# Editing a minibinder against Caldisphaera archaemetzincin

Target, archaemetzincin from Caldisphaera: MGNLKIIIQPIGITNAEDVDYLAENLSKSFPFDITIFPVIWSMQPPYGSYNIERMQYNADLINNFLANYYKDYIKDNVYVLGIAGFDGYYEGLNFVFGLANIDLRVATVYTERLKDAGSLNIYKERLLKESIHELGHLFGLGHCKNKGCVMNFSNNLEEVDKKGKDFCEECKLKLKKFKYQLQNQ

Starting binder: MKKDRWFSVLALDEDGELVMVQVSREELDEIMEAAERGEKKTISREDGNYTFPAIPKGFYLRR

All structures and binding outcomes here were predicted by computation, and none was measured in an assay.

## L61→M

The first variant carried L61→M, at a binder loop leucine that only grazed target W41. With this edit, the binder was predicted to hold the target about as tightly as the starting design, which remained the reference. The variant could not be placed reliably, so the methionine's contacts were unknown.

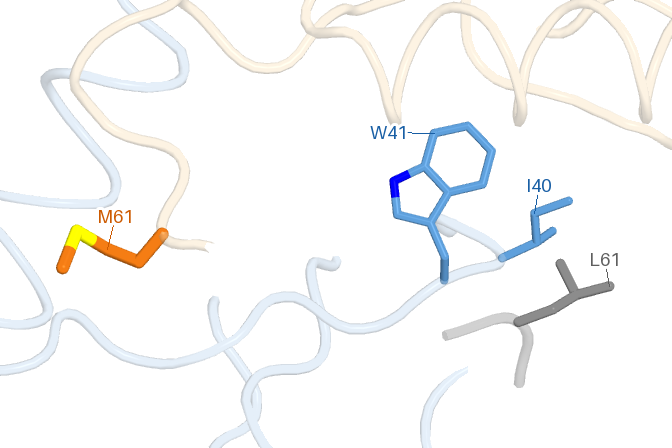
L61→M overlaid on the reference pose near target I40 and W41, with the old side chain gray, the new one orange and target residues blue. These views use one predicted model apiece and draw its polar contacts as dashes; some don't hold up in repeat predictions, and the text doesn't count them.

## Y60→Q

Y60→Q replaced a loop tyrosine that lay against target G12, I13 and S42 and hydrogen-bonded to their backbone. Modelled affinity stayed about where it was. The glutamine merely brushed target S42 and Q44, while binder L61 settled against target W41, perhaps offsetting the loss. The edit was not kept.

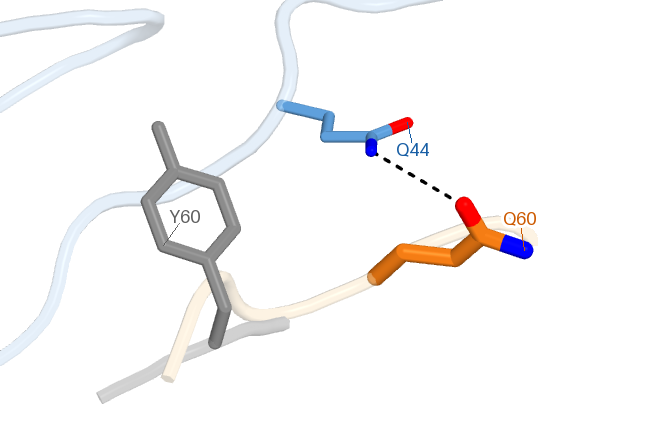
Y60→Q near target Q44, with the reference overlaid on the variant's pose.

## A54→I

A54→I enlarged a loop residue that made a backbone hydrogen bond to target Y69. Predicted binding went up sharply, and this variant became the reference. The isoleucine kept that bond and added no contact of its own. Binder P56 gained packing against target W41 and M43, while binder V9 eased off W41. The β-branched side chain may have helped indirectly, by restricting the loop's shape.

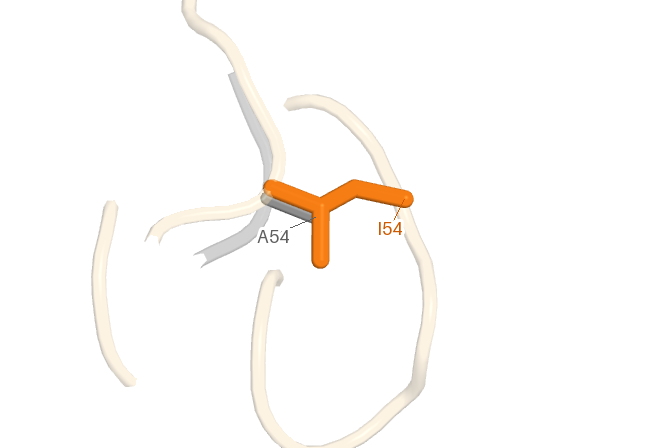
A54→I, with no target residue near enough to show.

## V9→F

V9→F put a ring in the binder's first strand, where valine lightly touched target I40 and W41. Recognition was predicted to deteriorate, and valine stayed. The phenylalanine packed against both residues, and binder Y60 gained a backbone hydrogen bond with target S42, so the contacts did not explain the decline.

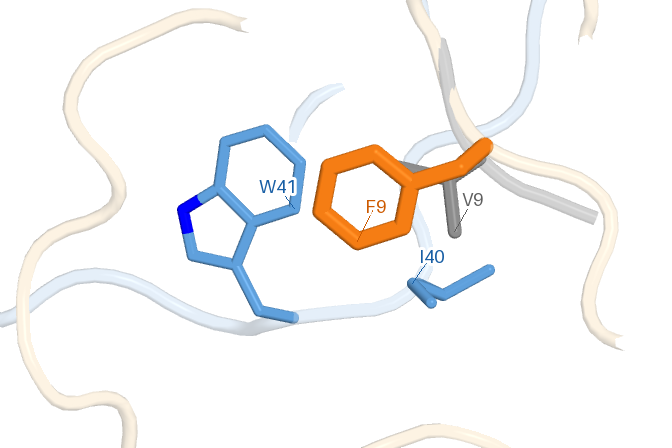
V9→F beside target I40 and W41.

## P53→W

P53→W exchanged a loop proline that rested on target W41 and Y73. Computed binding was greatly weakened relative to the reference, and the edit was dropped. No dependable pose emerged. Possibly the loop needed proline's constrained backbone, or the site had too little room for an indole.

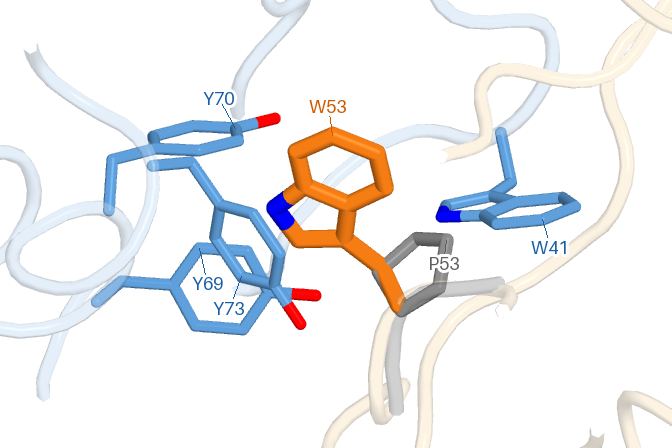
P53→W with target W41, Y69, Y70 and Y73.

## L10→P

L10→P changed a first-strand leucine that contacted target I7 and F37. In the model, the binder appeared to bind about as tightly, and the reference stood. Proline packed against target V39 and W41 instead. Binder V9 picked up target W41, binder L12 reached target D72, and binder L18 made a backbone hydrogen bond to target K5, while binder P56 lost target Y69. Gains and losses may have cancelled.

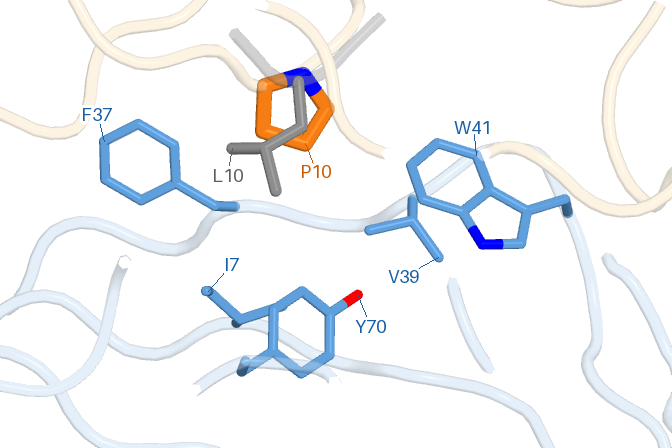
L10→P among target I7, F37, V39, W41 and Y70.

## L18→Y

L18→Y altered a second-strand leucine nestled among target K5, I7, F37, Y73 and V78. The edit left predicted affinity far lower, so leucine was retained. The variant had no trustworthy pose, but this largely nonpolar site probably could not accommodate a rigid ring and its hydroxyl.

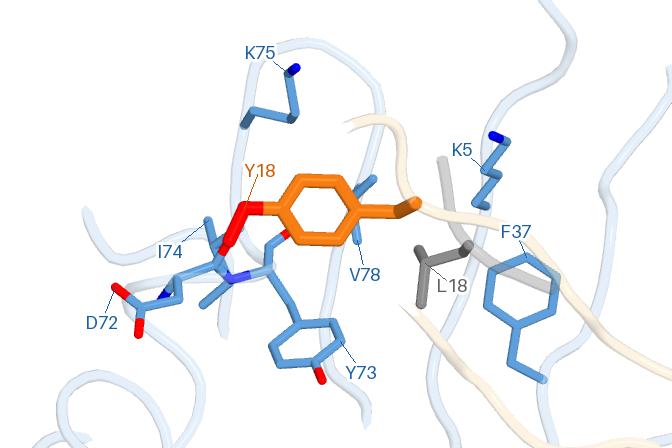
L18→Y with surrounding target residues, including K5, F37, Y73 and V78.

## F52→I

F52→I removed a fourth-strand ring that had only marginal contact with target Y73. Computed binding was down, and the edit was set aside. Isoleucine touched Y73 just as faintly, but the salt bridge from binder K40 to target D72 disappeared. The phenylalanine may have supported the binder's own fold.

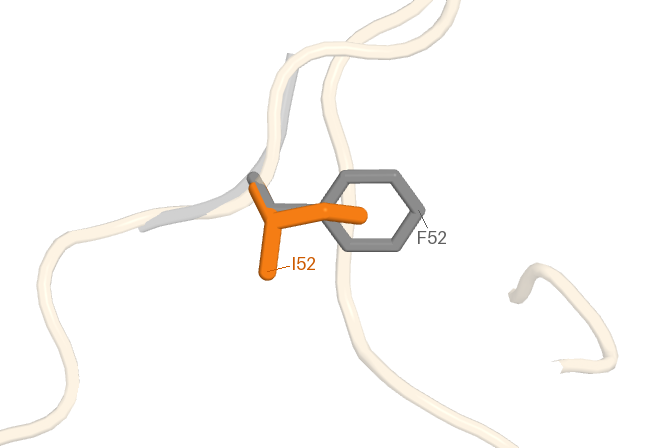
F52→I, with no target residue within drawing distance.

## K40→Y

K40→Y replaced the loop lysine that paired with target D72. Recognition was expected to worsen, and the reference kept its lysine. Tyrosine scarcely reached D72, and the likely cost was the loss of a positive charge opposite that carboxylate.

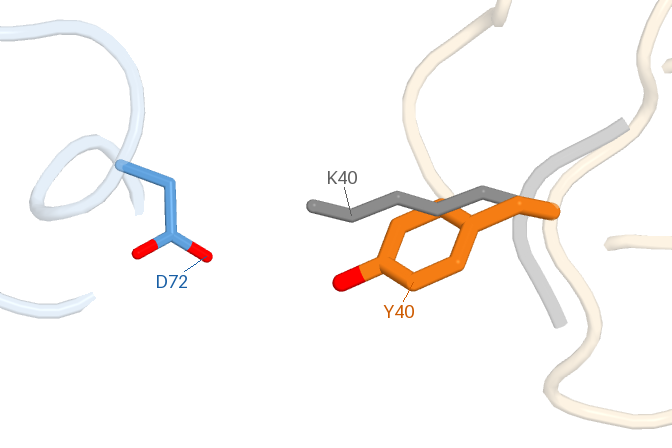
K40→Y opposite target D72.

## L12→Y

L12→Y swapped a first-strand leucine that leaned on target Y73. Predicted binding fell far below that of the reference, and the edit was discarded. Tyrosine still leaned on Y73, so the contacts offered no explanation for so large a drop.

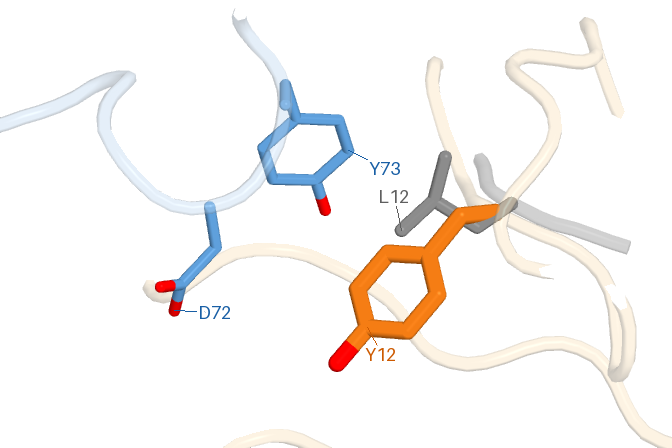
L12→Y next to target D72 and Y73.

## V19→P

V19→P placed proline in the second strand, where valine only skimmed target F37. The binder was predicted to bind much less tightly, and valine remained. Its placement on the target was uncertain. Proline lacks the amide hydrogen used in strand pairing, so it may have distorted the strand carrying binder L18 and M20.

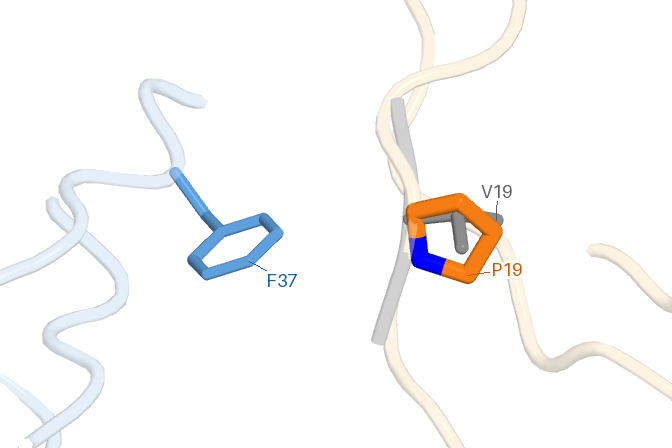
V19→P near target F37, with the variant overlaid on the reference pose.

## P53→L

P53→L substituted an aliphatic side chain for the loop proline lying on target W41 and Y73. Modelled affinity came out lower, leaving the reference unchanged. Leucine packed against target Y69, Y70 and Y73 but not W41. Binder L18 lost its packing with target K5, although binder Y60 gained a backbone bond with target S42. As with tryptophan, giving up proline's compact, rigid ring was a plausible cause.

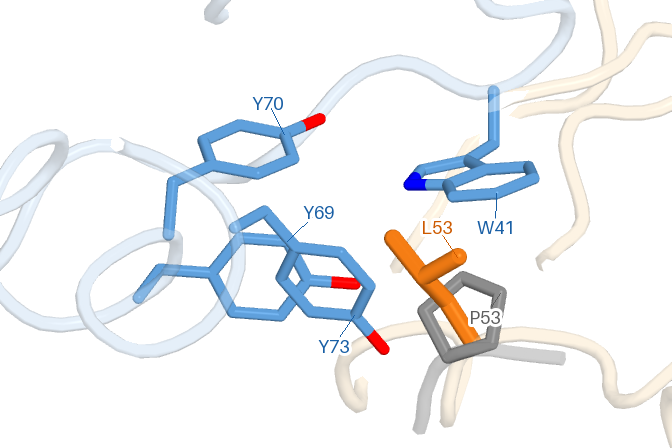
P53→L with target W41, Y69, Y70 and Y73.

## R62→L

R62→L changed an arginine in the binder's C-terminal loop that, in the reference, made only glancing contact with target A16 and I40. Predicted binding was up, and this variant, carrying A54→I as well, became the reference. Leucine packed against target P10, A16 and I40 and formed a main-chain hydrogen bond with I40. Binder Y60 gained hydrogen bonds to the backbone of target T14 and S42. A nonpolar side chain probably suited this hydrophobic patch better and helped seat the tail.

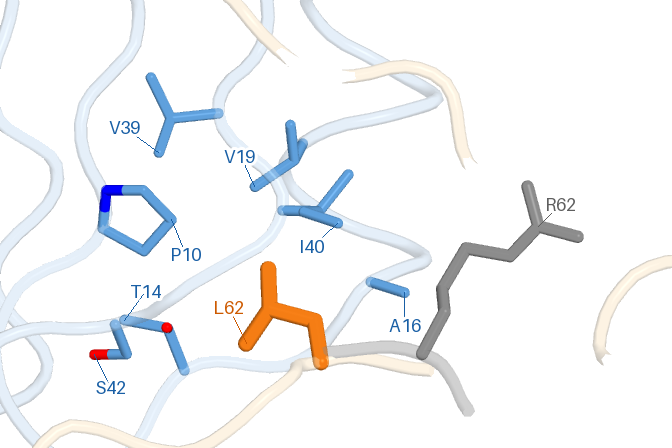
R62→L with nearby target residues, including P10, A16 and I40.

## F52→M

F52→M put a flexible side chain in place of the fourth-strand ring at the fringe of target Y73. Recognition was predicted to suffer, and the edit was not adopted. Methionine was equally peripheral. Binder V9 and L10 gained packing with target W41 and Y73 respectively, while binder L18 lost target V78. Together with the isoleucine variant, this suggested a structural role for the ring.

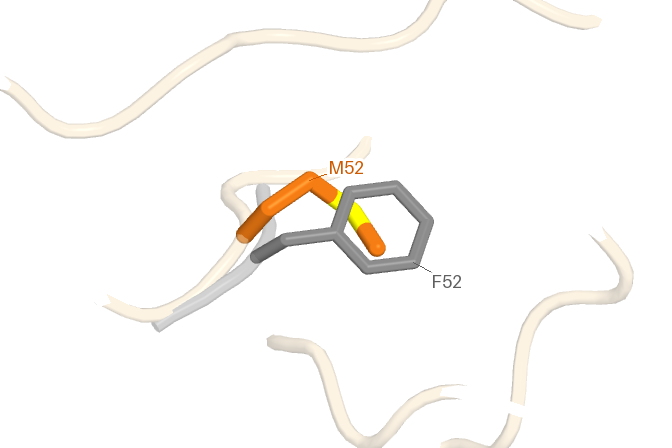
F52→M, with no target residue close enough to appear.

## L10→I

L10→I moved the branch point of the first-strand leucine that sat against target I7 and F37. Computed binding improved relative to the reference, and the edit was kept. Isoleucine held on to target F37 and traded I7 for V39, W41 and Y70. Binder V9 and L28 gained packing with target W41 and I40 respectively. Binder L18 gained a backbone hydrogen bond to target K5 but lost target V78, and binder E17 lost its salt bridge to K5. Proline had also reached target V39 and W41, so isoleucine's advantage may have come from touching F37 and Y70 too, or from its preference for strands.

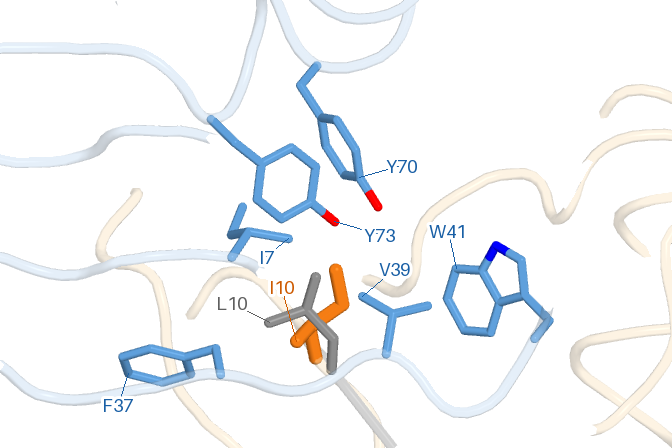
L10→I among target I7, F37, V39, W41, Y70 and Y73.

## A54→I, R62→L and L10→I together

The best design combined these edits and was predicted to bind far better than the starting binder.

Final binder: MKKDRWFSVIALDEDGELVMVQVSREELDEIMEAAERGEKKTISREDGNYTFPIIPKGFYLLR

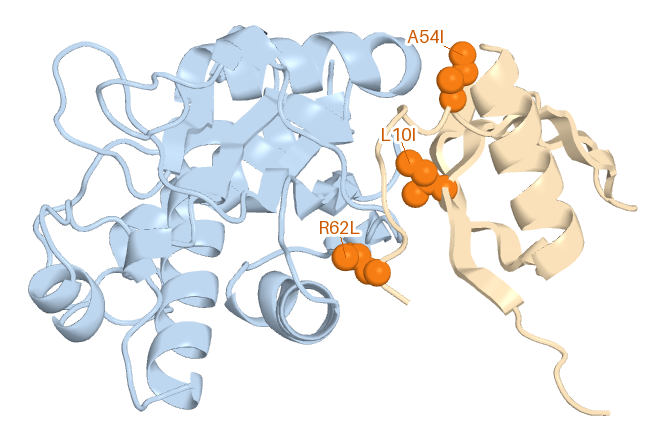
The final complex, with the target pale blue, the binder pale orange and the side chains that differ from the start as orange spheres.

The predictions favored moderately sized aliphatic side chains against the target's hydrophobic surface: binder I10 on target F37 and W41, binder L12 and L18 around target Y73, and binder L62 on target P10, A16 and I40. They also favored proline at binder position 53, isoleucine at 54, phenylalanine at 52 and a positive charge at 40, facing target D72. Binder positions 60 and 61 tolerated the substitutions tried.

The predictions argued against aromatic rings at binder positions 9, 12, 18 and 53, and against proline at 19. Extra packing by the edited residue was not enough, as V9→F and P53→L showed.